Scientist: What is the target, and where does the minibinder sit on it?

Colleague: It is a helix-turn-helix transcriptional regulator from Actinomycetes. The site is a mostly helical, hydrophobic surface with acidic residues around it. All structures and binding changes here are computed predictions, with nothing measured at the bench.

Scientist: The target sequence is: MSQPHRADSLPSPAADASPRPPERLWRELVGEQLRGIRQSRGDTLRDVADRASVSPQYLSEIERGFKEPSSEILAAIAASLDRTLLDLTTGVADRLEASGASTRGQVSLAA

The starting binder is: SDDDEDDEDDEKKYKKIIKYLFDKGPEAILKLLEKLPKSKVLAKVLYRIAAKYYREAKKKGPKDKNYRKSLLVLVLLAYFFPEYRDKVKRLLAQ

Co-folded model of the target and the binder:
């Protein structure tokens, strides 16, 4: 309810909106990781959502990167998948490394 | 009422704790983040320490032990403090 300190108002850091950021949004990376684990276990959205005490719609939005859960909710979802929050973090880190590595992959194109 | 200097004292306390727990690994940092109030001072100190370790490990090579640890801690930081996500993204892109 009290949301006081909204510091400034206008930053417009500009729009350097690079046309395709080199890394994906954090929400998308988390969601991809959760969805992958759920699918590998054969769980439905409803199964996981019920165990984590969230709605299946909310879980679906999290998996698609449209919502950002609190760390407590994220930990509960991970536990419903028999994983820890750290397991999820490992998967996100792997996805971030893959994005950075591909930028400098220096592929030795036979050349 | 105890007042003023709390931010600098908190910074010193967080620095000491975070350096110690960093050596134990990212699970220890996660437990700290789950238990402490999420404050701007905590986030600042955590970022500075994890970023320093990340930059140093990256110079040594991605096989260095602290490379993976610092990366995981940076990702945890971005979960608990979304205002650090852009900083973490820029750091990882360097």
């Amino acid at each position: 309810m009290s949301q006081p300190h909204r510091a400034d108002s206008l930053p417009s850091p500009a729009a350097d909106a690079s046309p395709r950021p080199p890394e994906r949004l954090w929400r998308e990376l988390v969601g991809e990781q959760l969805r992958g684990i759920r699918q590998s276990r054969g769980d439905t959205l409803r199964d996981v959502a019920d165990r984590a005490s969230v709605s299946p719609q909310y879980l679906s939005e999290i998996e698609r990167g449209f919502k950002e859960p609190s760390s407590e909710i994220l930990a509960a979802i991970a536990a419903s998948l028999d994983r820890t929050l750290l397991d999820l973090t490992t998967g996100v880190a792997d996805r971030l490394e893959a994005s950075g590595a591909s930028t400098r992959g220096q592929v030795s194109l036979a050349a | 009422s105890d007042d003023d200097e709390d931010d600098e004292d908190d910074e010193k306390k967080y620095k000491k704790i975070i350096k110690y727990l960093f050596d134990k690994g990212p699970e220890a940092i996660l437990k700290l983040l789950e238990k402490l109030p999420k404050s701007k001072v905590l986030a600042k100190v955590l970022y500075r320490i994890a970023a320093k370790y990340y930059r140093e490990a990256k110079k040594k090579g991605p096989k260095d032990k602290n490379y993976r640890k610092s990366l995981l801690v940076l990702v945890l930081l971005a979960y608990f403090f979304p205002e650090y996500r852009d900083k973490v993204k820029r750091l990882l892109a360097q």

What happens with serine in place of the binder's Phe80, which rests on target Leu85?

Colleague: Predicted binding is reduced, so the start remains the incumbent, our best design so far. The mutant has no reliable pose, but a small polar side chain probably cannot replace the ring's hydrophobic contact.

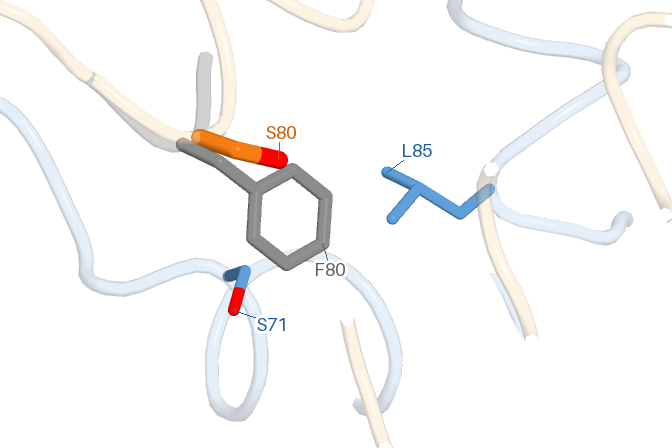
Serine in place of Phe80, overlaid on the earlier pose, with the old side chain gray, the new one orange, and target Ser71 and Leu85 blue. Dashes in these pictures mark polar contacts in a single prediction; a bond that most other predictions lack is treated as absent in the text.

Scientist: Binder Val75, in helix 4, touches target Trp26, Thr89, Val92 and Ala93. What about tryptophan in its place?

Colleague: That is predicted to be deleterious, and valine stays. The complex cannot be modelled with confidence; so enclosed a position likely lacks room for an indole.

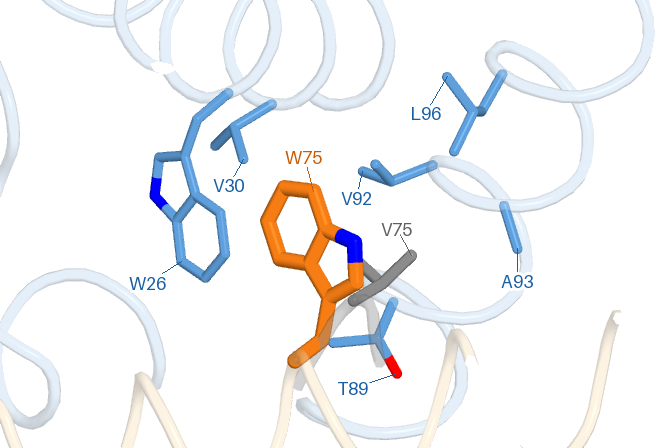
Tryptophan in place of Val75, with target Trp26, Thr89, Val92 and Ala93.

Scientist: And phenylalanine in place of Tyr79, which meets target Leu74 from the same helix?

Colleague: Predicted binding is greatly improved, and this mutant becomes the incumbent. The ring keeps target Leu74 and adds Val30, Leu88, Thr89 and Val92, while binder Lys89 gains a hydrogen bond to the backbone of target Arg24. Burying a hydroxyl is costly, so removing it probably lets the ring settle into this largely nonpolar pocket.

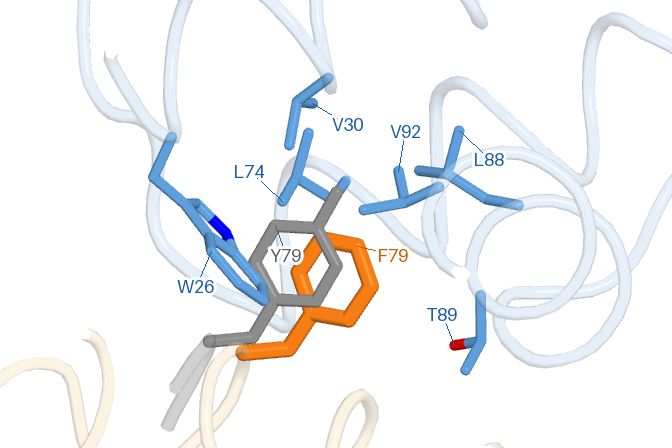
Phenylalanine in place of Tyr79, with target Val30, Leu74, Leu88, Thr89 and Val92.

Scientist: In binder helix 5, Leu92 lies against target Leu96. How does valine fare in its place?

Colleague: It is predicted to be neutral, so leucine is kept. Valine still reaches target Leu96, which may suffice, although the hydrogen bond from binder Lys89 disappears.

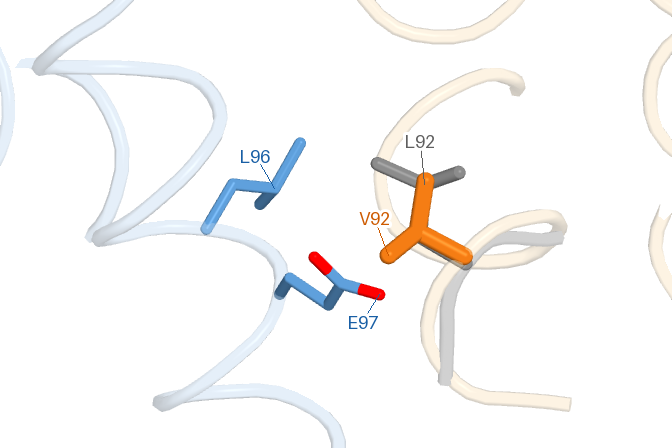
Valine in place of Leu92, with target Leu96 and Glu97.

Scientist: What about phenylalanine in place of Leu72, which contacts target Thr89 and Thr90 from helix 4?

Colleague: It is predicted to diminish binding sharply, and the incumbent stands. No dependable pose emerges, so a poor fit for the broad, rigid ring is only an inference.

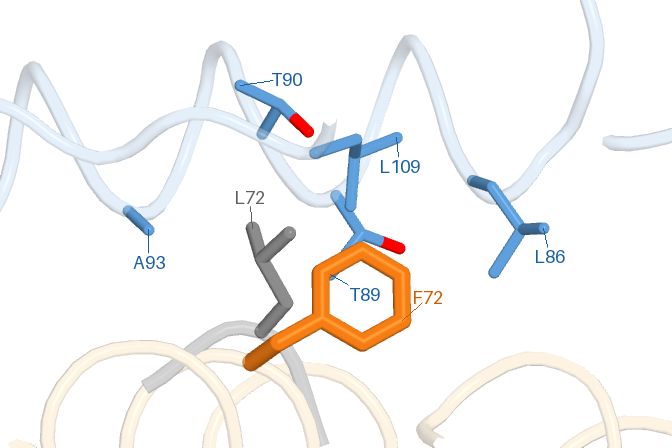
Phenylalanine in place of Leu72, with target Leu86, Thr89, Thr90 and Ala93.

Scientist: Binder Lys89, in helix 5, makes that backbone hydrogen bond and touches target Trp26. What does methionine do in its place?

Colleague: Predicted binding is improved, and the mutation is carried forward. Methionine gives up the hydrogen bond but nestles against target Pro22, Leu25, Trp26 and Leu96, while binder Leu92 loses its contact. An uncharged, flexible chain seems to suit this greasy patch.

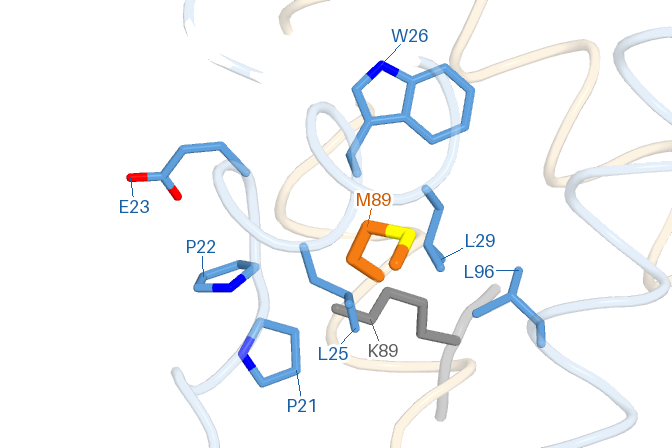
Methionine in place of Lys89, with target Pro22, Leu25, Trp26 and Leu96.

Scientist: Then leucine in place of Met89, on that same patch?

Colleague: Predicted binding is essentially unchanged, so methionine stays. Leucine retains target Pro22, Trp26 and Leu96 but misses Leu25, and binder Tyr67 parts from target Glu97. Either hydrophobic chain apparently covers enough of the patch.

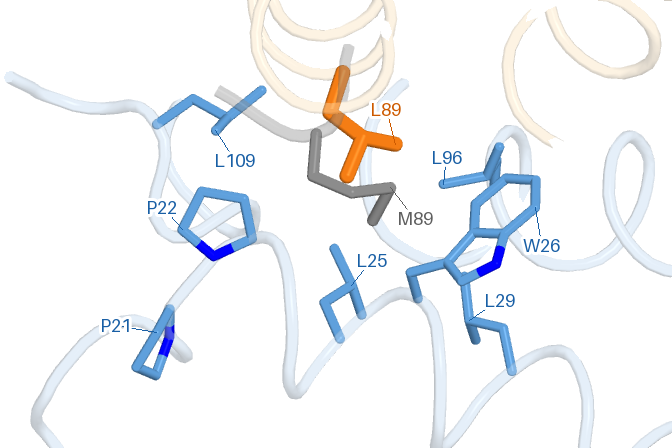
Leucine in place of Met89, with target Pro22, Leu25, Trp26 and Leu96.

Scientist: How about glutamine in place of Lys63, a binder loop residue with no lasting target contact?

Colleague: The mutation is predicted to be neutral and is left out. Glutamine finds no regular partner either, which probably explains the indifference. Binder Tyr67 again loses target Glu97 at no evident cost.

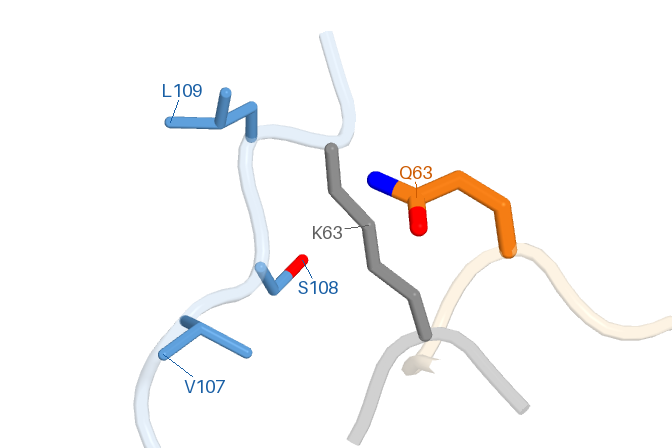
Glutamine in place of Lys63, with target Val107, Ser108 and Leu109.

Scientist: Binder Arg85, in helix 5, leans on target Trp26 and forms a salt bridge with Glu68. What about alanine in its place?

Colleague: That is predicted to boost binding, giving a new incumbent. Alanine keeps target Trp26 without the salt bridge. Binder Lys38 gains a hydrogen bond to target Ser71, binder Pro82 meets target Glu68, and binder Leu92 regains target Leu96, though the binder's Tyr67 contact fades. A small side chain may let the surrounding surfaces sit closer.

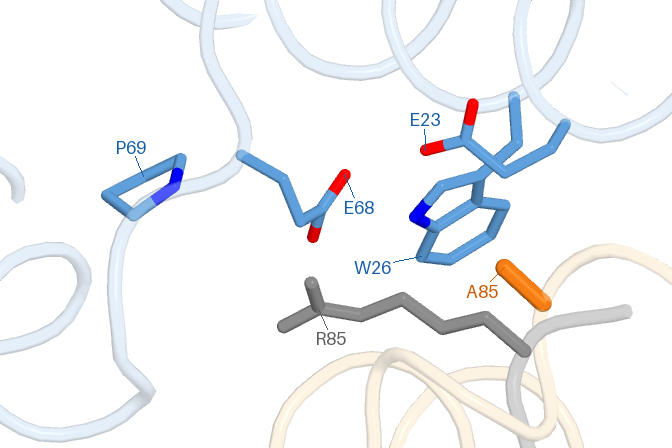
Alanine in place of Arg85, with target Trp26 and Glu68.

Scientist: Over in binder helix 2, Pro26 only grazes target Leu86. What does glutamine do in its place?

Colleague: Predicted binding is greatly reduced, so proline remains. Glutamine makes no persistent contact. Binder Glu27 loses target Leu86, binder Lys38 loses its hydrogen bond to target Ser71 and salt bridge to Glu72, and binder Asp86 approaches the like-charged target Glu23. Proline may shape this part of the binder in a way that positions the wider interface.

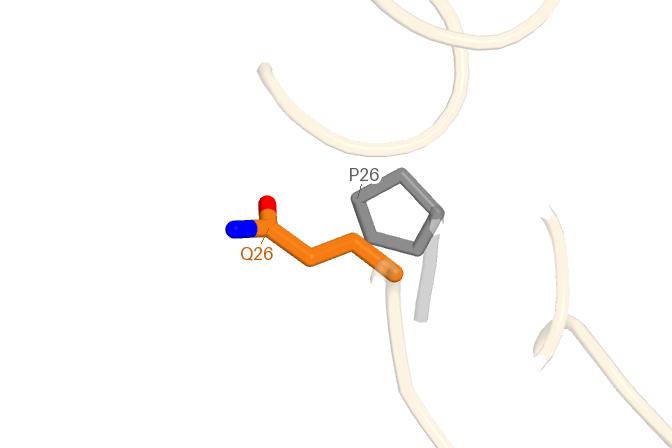
Glutamine in place of Pro26, with the earlier binder overlaid on the new pose.

Scientist: And tyrosine in place of Ala85, which sits on target Trp26?

Colleague: It is predicted to be strongly deleterious, and alanine is retained. Tyrosine touches target Trp26 and Glu68, but binder Pro82 loses that glutamate and binder Lys38 loses both polar links. As with arginine, bulk here probably holds neighbouring surfaces apart.

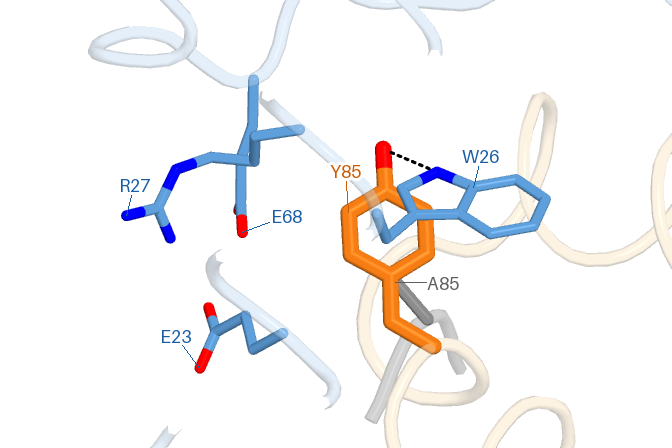
Tyrosine in place of Ala85, with target Glu23, Trp26, Arg27 and Glu68.

Scientist: Binder Tyr67, in helix 4, now just brushes target Glu97 and Ser102. What about phenylalanine in its place?

Colleague: Predicted binding is about the same, and the incumbent holds. The ring lies against target Ser102 and Thr103, while binder Asp86 loses target Pro22. These peripheral contacts may cancel or simply matter little.

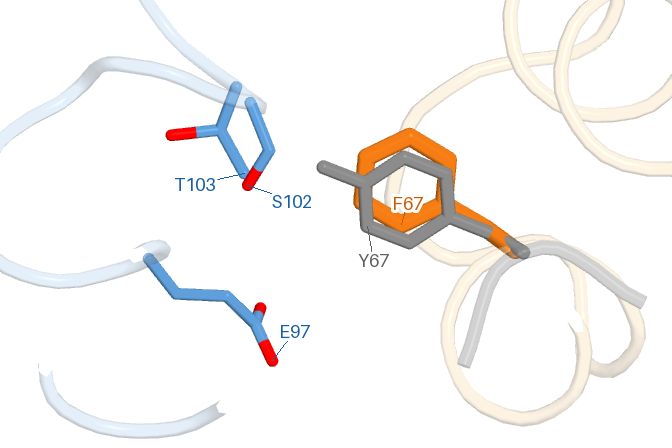
Phenylalanine in place of Tyr67, with target Glu97, Ser102 and Thr103.

Scientist: What of lysine in place of Leu72, whose target partners are now Thr89 and Ala93?

Colleague: It is predicted to be neutral, so leucine stays. Lysine runs along target Thr89 and Thr90 and hydrogen-bonds to the latter. Its flexible hydrocarbon stem can probably stand in for leucine where a stiff phenylalanine ring cannot.

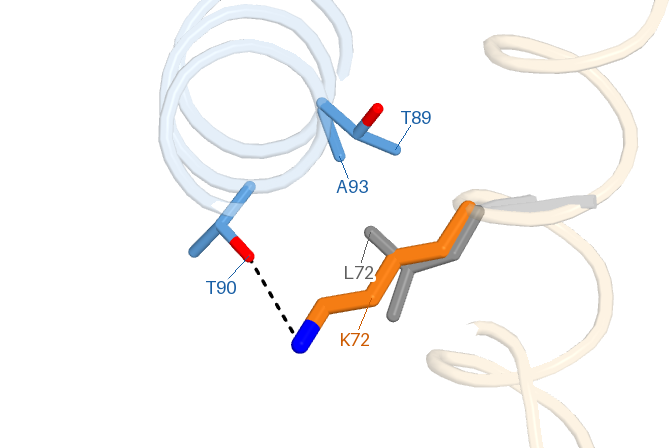
Lysine in place of Leu72, with target Thr89, Thr90 and Ala93.

Scientist: Binder Tyr54, in helix 3, has no consistent target partner. What happens with phenylalanine in its place?

Colleague: Predicted binding is effectively unchanged, as is the incumbent. Phenylalanine does not engage the target either, so unlike at binder position 79, shedding the hydroxyl seems to offer nothing.

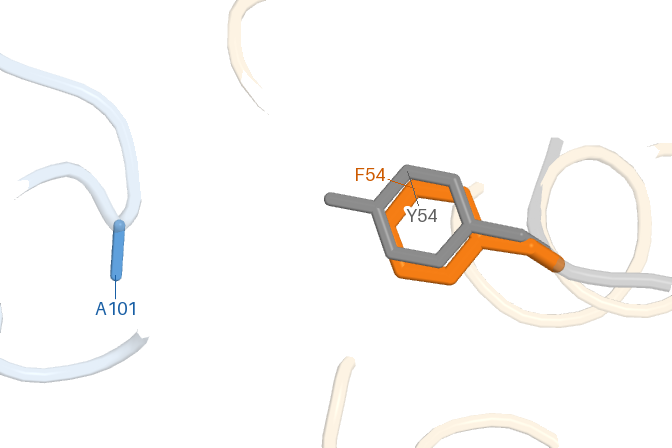
Phenylalanine in place of Tyr54, with target Ala101.

Scientist: And valine in place of Leu30, which presses on target Leu86 from helix 2?

Colleague: That mutation is predicted to diminish binding and is dropped. Valine only skims target Leu86, suggesting that the position needs leucine's reach as well as its hydrophobicity.

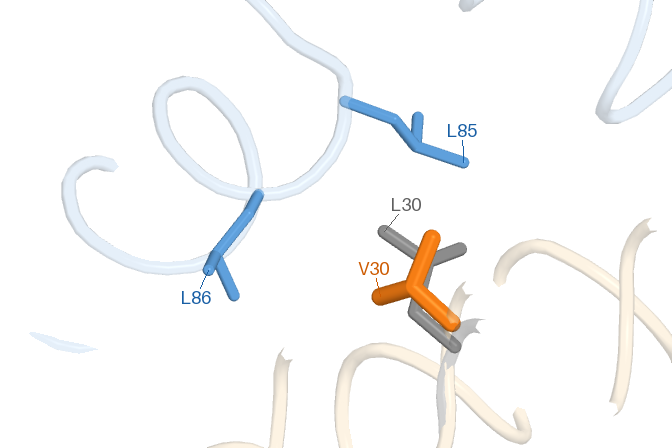
Valine in place of Leu30, with target Leu85 and Leu86.

Scientist: How does alanine fare in place of Leu77, a helix 4 residue without sustained target contact?

Colleague: The predicted effect is neutral, and leucine is kept. Alanine also stays off the target, so size appears to matter little here despite the interface residues nearby.

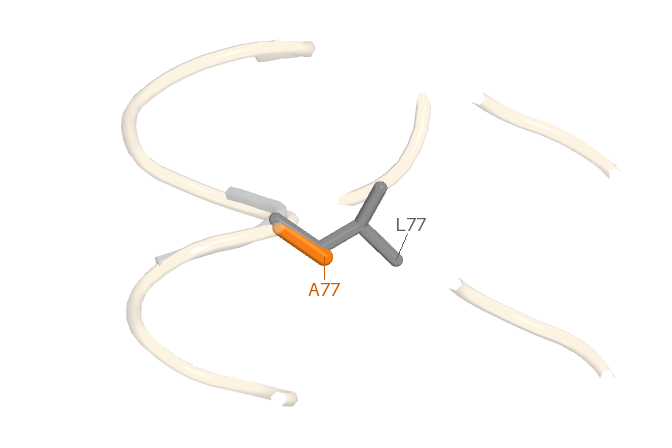
Alanine in place of Leu77, with no target residue near enough to draw.

Scientist: What about asparagine in place of Tyr67, with its light touch on target Glu97 and Ser102?

Colleague: Predicted binding is practically unchanged, so tyrosine remains. Asparagine holds no stable contact. Together with the phenylalanine mutant, this suggests the ring is dispensable.

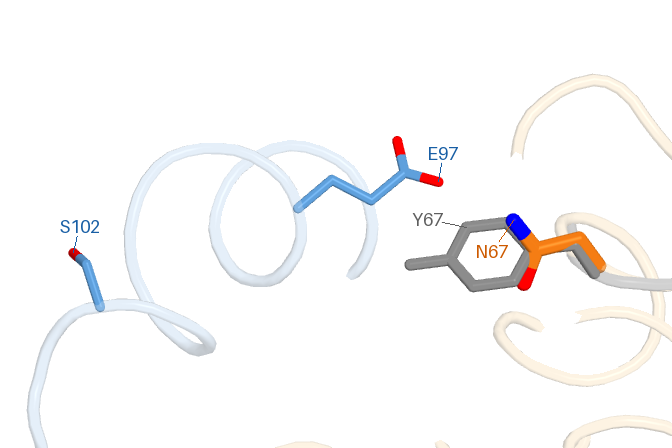
Asparagine in place of Tyr67, with target Glu97 and Ser102.

Scientist: Which design comes out best overall?

Colleague: The one with phenylalanine in place of Tyr79, alanine in place of Arg85 and methionine in place of Lys89. Its predicted binding is greatly improved over the start, and its interface is modelled with confidence.

Its sequence is: SDDDEDDEDDEKKYKKIIKYLFDKGPEAILKLLEKLPKSKVLAKVLYRIAAKYYREAKKKGPKDKNYRKSLLVLVLLAFFFPEYADKVMRLLAQ

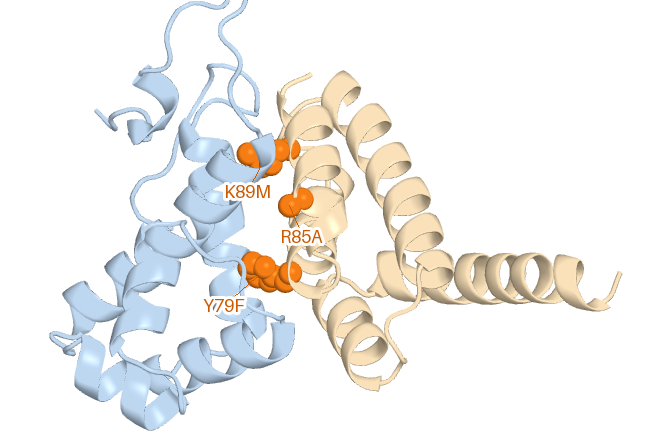
The whole final complex, with the target pale blue, the binder pale orange and the side chains that differ from the start as orange spheres.

Scientist: So what does this target want from a binder?

Colleague: The predictions favor a closely fitted hydrophobic face on binder helices 4 and 5. That means phenylalanine at 79 for the nonpolar pocket, methionine or leucine at 89 beside target Trp26, and a small residue such as alanine at 85. They also favor keeping the binder's compact Val75, aromatic Phe80, and Pro26 and Leu30 in helix 2, with leucine or lysine at 72. Around this core, binder Lys38 pairs with target Glu72, and binder Arg68 with target Asp94 and Glu97, though no mutant isolates those salt bridges. Binder positions 54, 63, 67, 77 and 92 tolerate the substitutions tried.

The predictions argue against bulky rings at binder positions 72, 75 and 85, a hydroxyl on the ring at 79, shorter side chains at 30 and 80, and glutamine at 26. At 85 and 89, they favor a good nonpolar fit even at the price of a salt bridge or hydrogen bond.